The target is an acyl-CoA thioesterase from Nevskia.

Target sequence: MSTDNKSIKFEDFAHRIDLAVRWGDVDMFGHVNNAKYFTYVESARIEYLESLGAVDGARSNVGGSVILASIGADFIAQVRYPAKLVIGTRITKIGRSSMGLLNGVFLGEQLVLAARGTLVWFDYTSQKAAPVPDHVRAAIIDREVVAPES

Starting minibinder sequence: MYFRVDVRAVADKDGNPVVEYLDPDDDDEKSVEEFLKAYEQLSPEQRERVIQQLEQAAEELAEELARRH

This is the structural model for those sequences.
């Protein structure tokens, strides 16, 4: 998948959450503390995965679960308080056991941050990576406006 | 774009997590395999902690790099 941030569009994300920036999230210069974006993205990721039936609501380790193997972000533009953000989440690639995750954080339709991660399906009974379950794979494919790569 | 943060968890020879810089454009299959080997050697409590530490390291690095820019 390309990391060209110009190719990341608001309409590419079927799953979106709204998030009002909190006053406590802002640094002394009036901008959102850059570390807080990882918390915002984590919230969006969990809601996305729960909506697919991919994660127990408490992130239980019983049965199958998704683990995060890497995380990164491009910080594109600063955001001042007050602001209402929209955080999109989509899967860009579905491998056997792994999935590529992309988040776009938008102010209006302006992309201000792009976050990427690698998720792995991990079976805590067998204590090893396992194929993404068919129902999870199907749910992702049915949901995504932009088809994930395989 | 004004800066990029990329981190991954791998185990050192003693099983302790180590933060590495990672280009998100790279195919990270090798990184995932190394992480899974380390992850499988951890206790359940350590597994939960390493995921939290991965995200915390990304946050701390983002704060550090923002101060430079």
């Amino acid at each position: 998948m390309s990391t060209d941030n110009k190719s990341i569009k608001f309409e590419d994300f079927a799953h979106r959450i709204d998030l009002a920036v909190r006053w406590g999230d802002v640094d002394m210069f009036g901008h959102v503390n850059n570390a807080k974006y990882f918390t915002y993205v984590e919230s969006a990721r969990i809601e996305y995965l729960e909506s697919l039936g991919a994660v127990d609501g408490a992130r239980s380790n019983v049965g199958g679960s998704v683990i995060l193997a890497s995380i990164g972000a491009d910080f594109i533009a600063q955001v001042r308080y007050p602001a209402k953000l929209v955080i999109g989440t989509r899967i860009t690639k579905i491998g056997r056991s792994s999935m590529g995750l992309l988040n776009g954080v938008f102010l209006g339709e302006q992309l201000v941050l792009a976050a990427r991660g690698t998720l792995v399906w991990f079976d805590y009974t067998s204590q090893k990576a396992a194929p993404v379950p068919d129902h999870v794979r199907a749910a992702i494919i049915d949901r995504e406006v932009v088809a994930p790569e395989s | 774009m004004y800066f990029r943060v990329d981190v991954r968890a791998v185990a050192d020879k003693d099983g302790n997590p180590v933060v590495e810089y990672l280009d998100p454009d790279d195919d990270d299959e090798k990184s995932v395999e190394e992480f899974l080997k380390a992850y499988e050697q951890l206790s359940p409590e350590q597994r939960e902690r390493v995921i939290q530490q991965l995200e915390q390291a990304a946050e701390e690095l983002a704060e550090e790099l923002a101060r430079r820019h």

All structures and binding outcomes described here are computed, and none has been measured experimentally.

## Variant 1: Glu40Arg/Glu55Arg/Glu59Met

Glu40, in the binder's first helix, rests against target Phe122. In its second helix, Glu55 forms a salt bridge with target Arg45 while lying near the like-charged Glu42, and Glu59 contacts target Ala35 and Phe38.

The variant is predicted to weaken binding, and the starting design remains the baseline. No reliable bound arrangement emerges. Arg55 might be repelled by target Arg45, but the three substitutions cannot be separated.

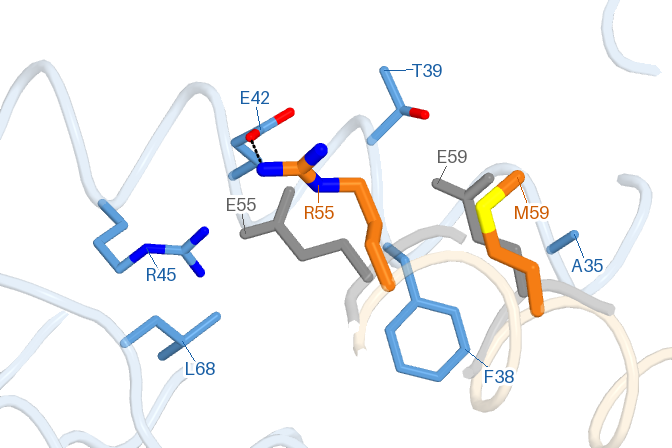
Glu59Met and Glu55Arg near target Ala35, Phe38, Glu42 and Arg45, with old side chains gray, new ones orange and target residues blue. Only one of the repeated predictions is pictured each time, with dashes for its possible hydrogen bonds; a bond that most other predictions lack is treated as absent in the text.

## Variant 2: Met1Ser/Val32Leu/Glu63Ala

The binder's terminal Met1 touches target Asp74, Val32 in the first helix grazes target Thr118 and Val120, and Glu63 in the second meets target Ala35.

Predicted binding is essentially unchanged, so the baseline stands. Ser1 contacts target Asp74 and Ile76, Leu32 settles against target Val120, and Ala63 has no lasting contact. Small gains and losses may cancel.

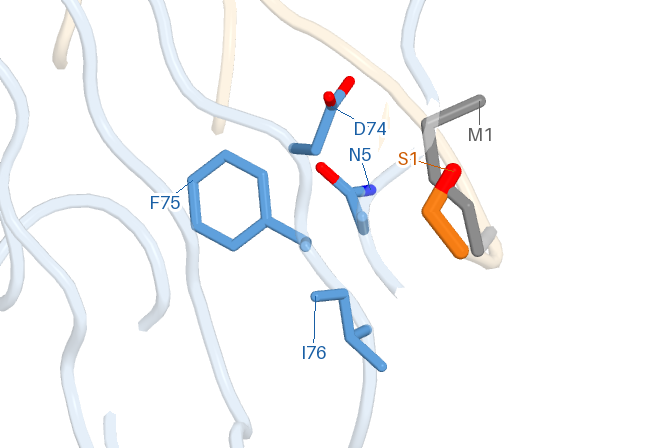
Met1Ser beside target Asp74, Phe75 and Ile76.

## Variant 3: Ala9Leu/Glu33Arg

Ala9, in the binder's first strand, only brushes target Ala69. Glu33, in the first helix, has no consistent partner on the target.

This pair is predicted to strengthen binding and becomes the baseline. Leu9 makes a backbone hydrogen bond with target Ala69, Arg33 stays off the interface, and binder Glu55 loses its salt bridge. Longer pairing between binder and target strands plausibly explains the gain, although Arg33 may contribute indirectly.

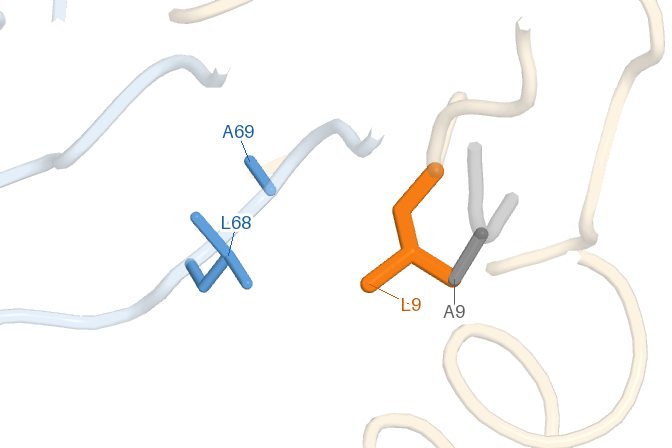
Ala9Leu beside target Leu68 and Ala69.

## Variant 4: Leu9Phe/Ala62Gly

Binder Leu9 holds the backbone bond to target Ala69, while Ala62 in the second helix sits against target Phe75.

The substitutions are expected to hurt considerably and are discarded. The binder cannot be placed with confidence. Glycine removes a contacting methyl group and tends to destabilize helices, and phenylalanine may be too bulky at position 9.

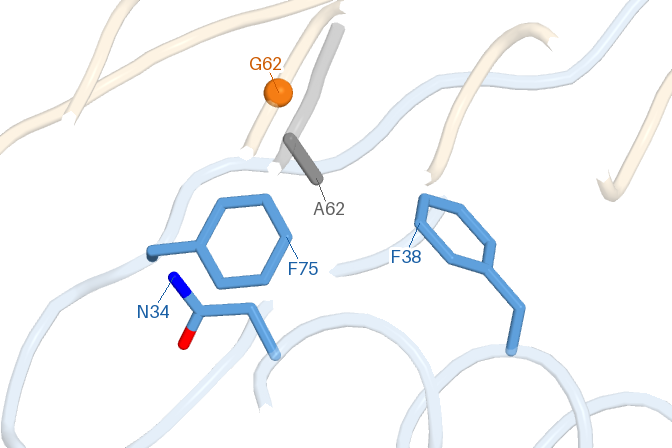
Ala62Gly near target Asn34, Phe38 and Phe75.

## Variant 5: Met1Ala/Leu54Lys

In the baseline, binder Met1 contacts target Gln78, and Leu54 in the second helix covers target Ala69, Ser70 and Ile71.

Binding is predicted to weaken sharply, leaving the baseline in place. No dependable complex is obtained. Since position 1 accepted serine earlier, the likelier cause is lysine's charge against a largely nonpolar stretch of strand.

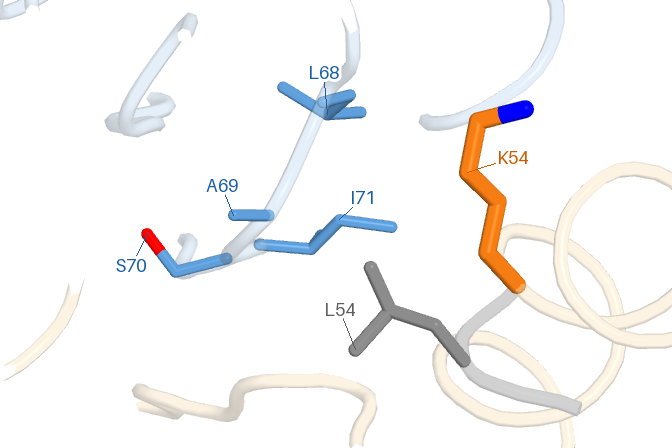
Leu54Lys, laid onto the earlier design's pose, beside target Leu68, Ala69, Ser70 and Ile71.

## Variant 6: Asp27Trp/Leu54Ile/Glu59Asp

Asp27 lies in a binder loop without regular target contact. Binder Leu54 lies across target Ala69, Ser70 and Ile71, and Glu59 touches target Ala35.

The combination is expected to hurt badly and is dropped. Its position on the target is uncertain. Isoleucine branches closer to the backbone than leucine, and aspartate is shorter than glutamate. Both suit helices less well, though Trp27 could also be responsible.

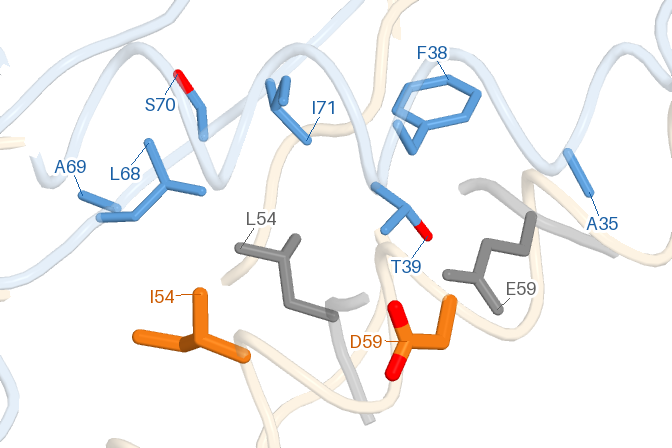
Leu54Ile and Glu59Asp near target Ala35, Phe38, Ala69 and Ile71.

## Variant 7: Tyr2Gly/Arg8Phe/Glu55Met

Tyr2, in the binder's opening loop, skims target Asn5, Asp74 and Phe75. Arg8, in the first strand, rests on target Ser70, and Glu55 remains close to target Glu42.

Together these changes are predicted to strengthen binding, and all three enter the baseline. Gly2 barely reaches target Phe75, Phe8 keeps the Ser70 contact, and Met55 lightly touches target Phe38, Leu68 and Ile71. Binder Leu9 now also nestles against target Ala69, and Tyr39 hydrogen-bonds to target Tyr124. Replacing a repelled carboxylate with a flexible nonpolar chain is a reasonable explanation, but Met55 is not tested alone.

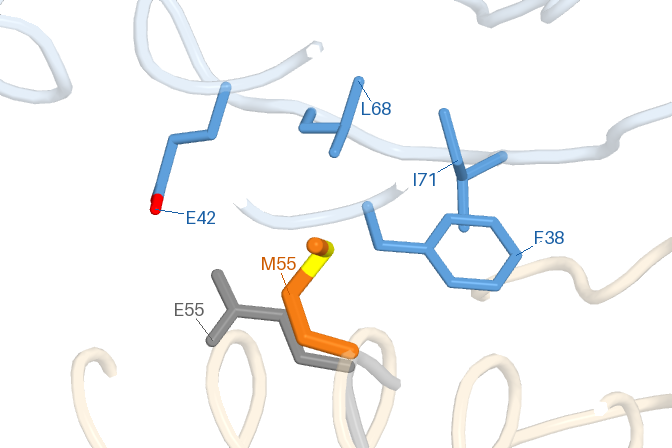
Glu55Met among target Phe38, Glu42, Leu68 and Ile71.

## Variant 8: Asp23Arg/Val32Leu

Binder Asp23 occupies a loop and makes no stable target contact, while Val32 now lies against target Val120.

The pair is expected to help and is carried forward. Arg23 just reaches the target's Met1, Leu32 retains Val120, and binder Tyr39 loses its bond to target Tyr124. These contacts do not readily explain the gain. Leucine may fill the space better, yet it brought no net benefit in variant 2.

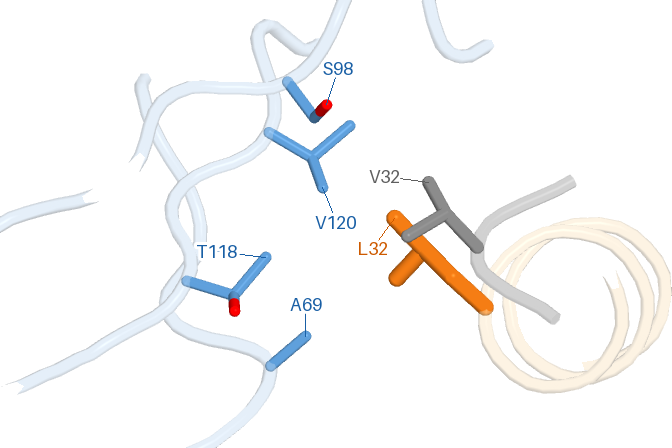
Val32Leu near target Ala69, Ser98, Thr118 and Val120.

## Variant 9: Glu40Trp/Ala58Met

Binder Glu40 contacts target Lys128 and hydrogen-bonds to the backbone of Ala129. Ala58, in the second helix, faces target Phe38.

A large loss of binding is predicted, and the baseline is kept. No convincing binding mode is found. Tryptophan cannot accept a hydrogen bond as glutamate does, and methionine may crowd a space suited to alanine.

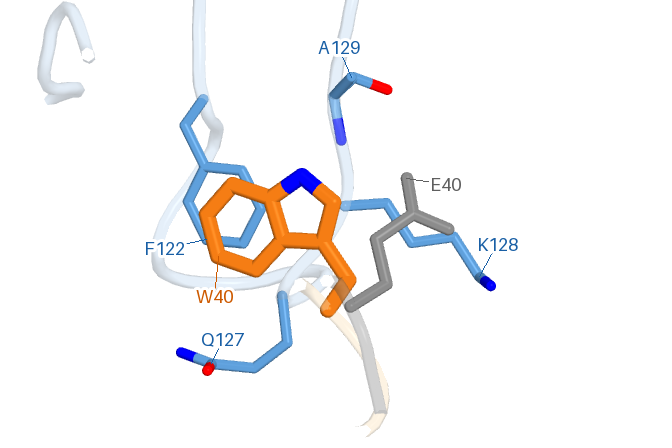
Glu40Trp, laid onto the earlier design's pose, near target Phe122, Gln127, Lys128 and Ala129.

## Variant 10: Leu9Val/Tyr39Phe/Glu59Tyr

Binder Leu9 both touches and hydrogen-bonds to target Ala69. Tyr39, in the first helix, lies on target Ile67 and Phe122, and Glu59 on target Ala35 and Phe38.

This variant is predicted to weaken binding greatly and is set aside. Phe39 and Tyr59 keep the same partners, whereas Val9 preserves the backbone bond but loses the packing. That loss may matter, as may replacing Glu59, but the contacts hardly account for so large a drop.

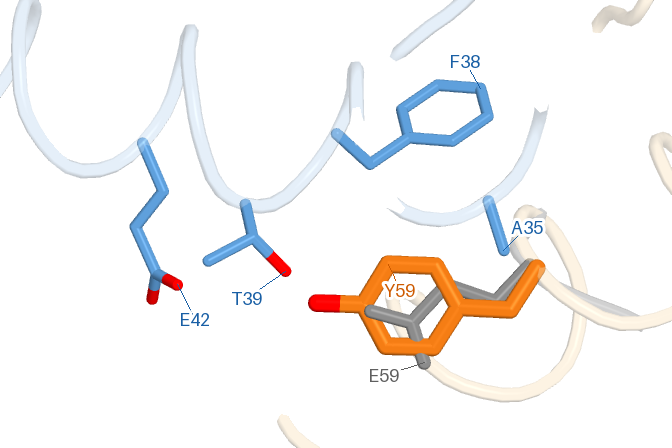
Glu59Tyr near target Ala35, Phe38, Thr39 and Glu42.

## Variant 11: Phe35Glu/Met55Phe

Phe35, in the binder's first helix, makes glancing contact with target Ile67 and Ala69. Binder Met55 now presses on target Phe38.

Predicted binding weakens substantially, so neither substitution is retained. The complex is left poorly defined. Glutamate brings charge to a nonpolar patch, and a rigid ring at position 55 may not fit where methionine can bend.

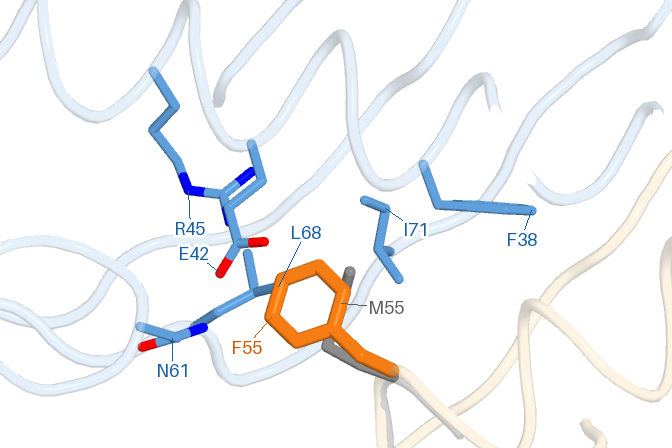
Met55Phe near target Phe38, Glu42, Leu68 and Ile71.

## Variant 12: Phe35Tyr/Arg47Lys

Binder Phe35 sits at the edge of target Ile67 and Ala69. Arg47, in the second helix, lies against target Phe122 and hydrogen-bonds to Gln127.

Although chemically conservative, the pair is expected to hurt severely and is not adopted. No trustworthy pose results. Lysine keeps the charge but lacks arginine's reach and flat guanidinium group, and the added hydroxyl at position 35 may be hard to accommodate.

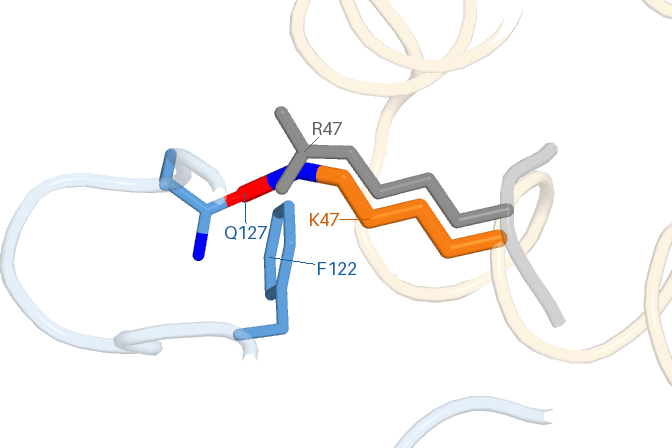
Arg47Lys beside target Phe122 and Gln127.

## Variant 13: Leu9Phe/Ala62Arg

Binder Leu9 pairs with target Ala69, and Ala62 tucks against target Asn34 and Phe75.

These substitutions are predicted to weaken binding markedly, and the baseline holds. The binder finds no well-defined placement. Arginine is probably too large for this site, but Leu9Phe also appears in variant 4 and could explain both results.

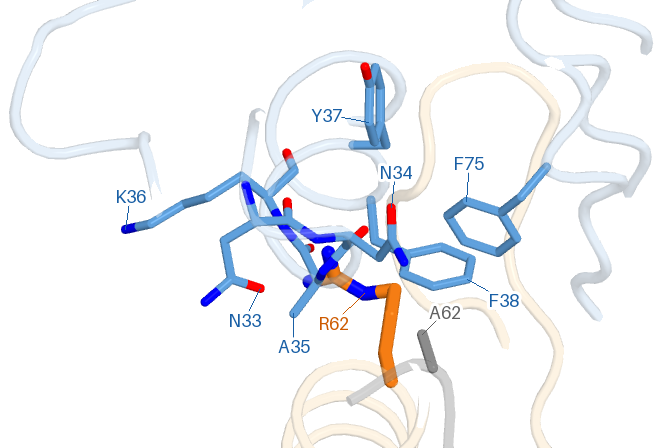
Ala62Arg, laid onto the earlier design's pose, near target Asn34, Phe38 and Phe75.

## Variant 14: Asp6Glu/Tyr39Phe

Asp6, in the binder's first strand, lightly contacts target Met1, Ile71 and Gly72. Binder Tyr39 rests on target Ile67 and Phe122.

The pair is expected to make little difference, and the baseline is unchanged. Glu6 still grazes target Ile71 and Gly72, and Phe39 keeps both partners. The hydroxyl thus appears dispensable, which points to Val9 or Tyr59 as the difficulty in variant 10.

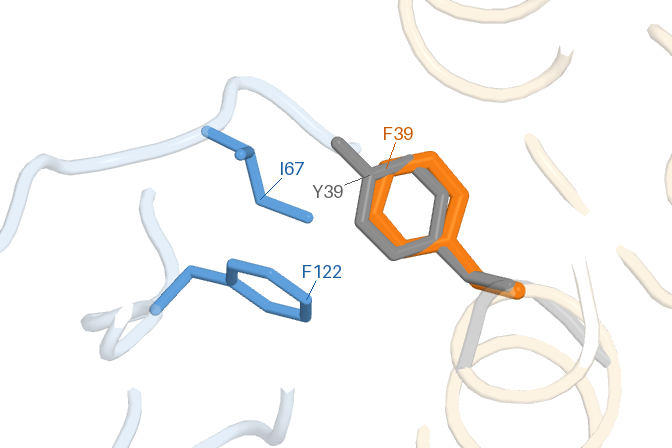
Tyr39Phe against target Ile67 and Phe122.

## Variant 15: Leu9Ile/Arg47Gly

Binder Leu9 engages target Ala69 through packing and a backbone bond, while Arg47 bridges target Phe122 and Gln127.

The variant is expected to hurt greatly and is not kept. Ile9 retains only the backbone bond, and Gly47 loses both contacts. Elsewhere, binder Leu54 leaves target Ala69 and binder Arg4 approaches the like-charged target Arg116. New contacts from binder Phe35 to target Ile67 and binder Leu42 to target Gln127 apparently cannot compensate.

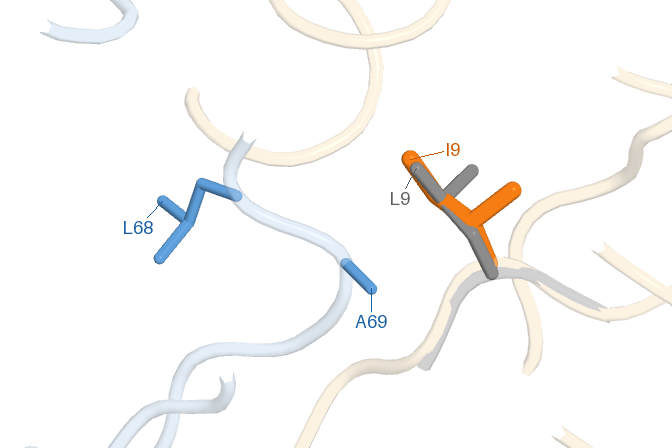
Leu9Ile beside target Leu68 and Ala69.

## Variant 16: Arg23Gln/Glu63Ala

Binder Arg23 has only marginal contact with target Met1, and Glu63 touches target Ala35.

Binding is predicted to stay about level, so the baseline is retained. Gln23 keeps the marginal contact, Ala63 gives up its partner, and binder Arg4 lies near target Arg116. Neither a positive charge at position 23 nor the Glu63 contact seems essential.

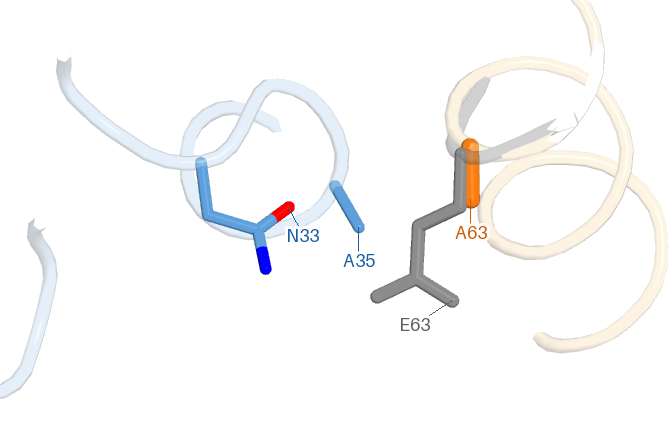
Glu63Ala near target Asn33 and Ala35.

## Variant 17: Phe3His/Arg47Tyr

Phe3, in the binder's first strand, lies against target Asn34 and Phe75 and shares a backbone hydrogen bond with the latter. Binder Arg47 contacts target Phe122 and Gln127.

Much weaker binding is predicted, and the baseline stays. The bound arrangement is unresolved. Histidine offers a smaller, more polar ring, and tyrosine probably cannot reproduce arginine's bonding geometry.

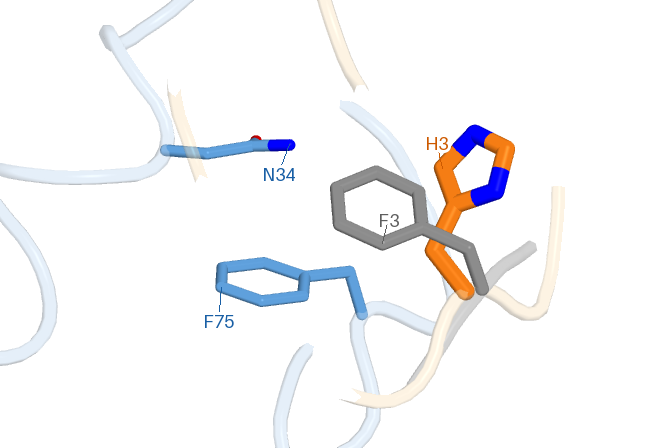
Phe3His beside target Asn34 and Phe75.

## The final design

The best design is variant 8, which carries Tyr2Gly/Arg8Phe/Ala9Leu/Asp23Arg/Val32Leu/Glu33Arg/Glu55Met. It is predicted to bind far more strongly than the starting design, through a confidently modelled interface.

Final sequence: MGFRVDVFLVADKDGNPVVEYLRPDDDDEKSLREFLKAYEQLSPEQRERVIQQLMQAAEELAEELARRH

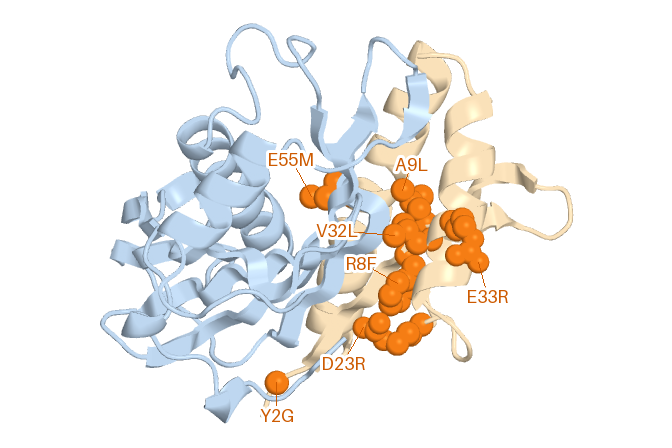
The whole final complex, with the target pale blue, the binder pale orange and side chains that differ from the start as orange spheres.

The predictions favor a binder strand paired along the target's strand, with backbone bonds from binder Phe3, Val5, Val7 and Leu9 to target Phe75, Ala73, Ile71 and Ala69. Binder Arg4 adds a salt bridge to target Asp74. Leucine is preferred at position 9, where valine and isoleucine lose the packing.

On the second helix, the favored pattern is leucine at 54 over target Leu68 to Ile71, flexible methionine at 55 against target Phe38, alanine at 58 and 62, and glutamate at 59. On the first, Leu32 and Leu36 cover target Val120, and either tyrosine or phenylalanine at 39 covers target Ile67 and Phe122. Binder Glu40 and Arg47 supply hydrogen bonds to target Ala129 and Gln127, while positions 1, 6, 23 and 63 tolerate the changes noted above.

The predictions disfavor charge at binder positions 35, 54 and 55, bulky residues at 58 and 62, and the replacements tried for Phe3, Glu40, Arg47 and Glu59. Because every variant combines substitutions, these preferences for individual positions remain inferences.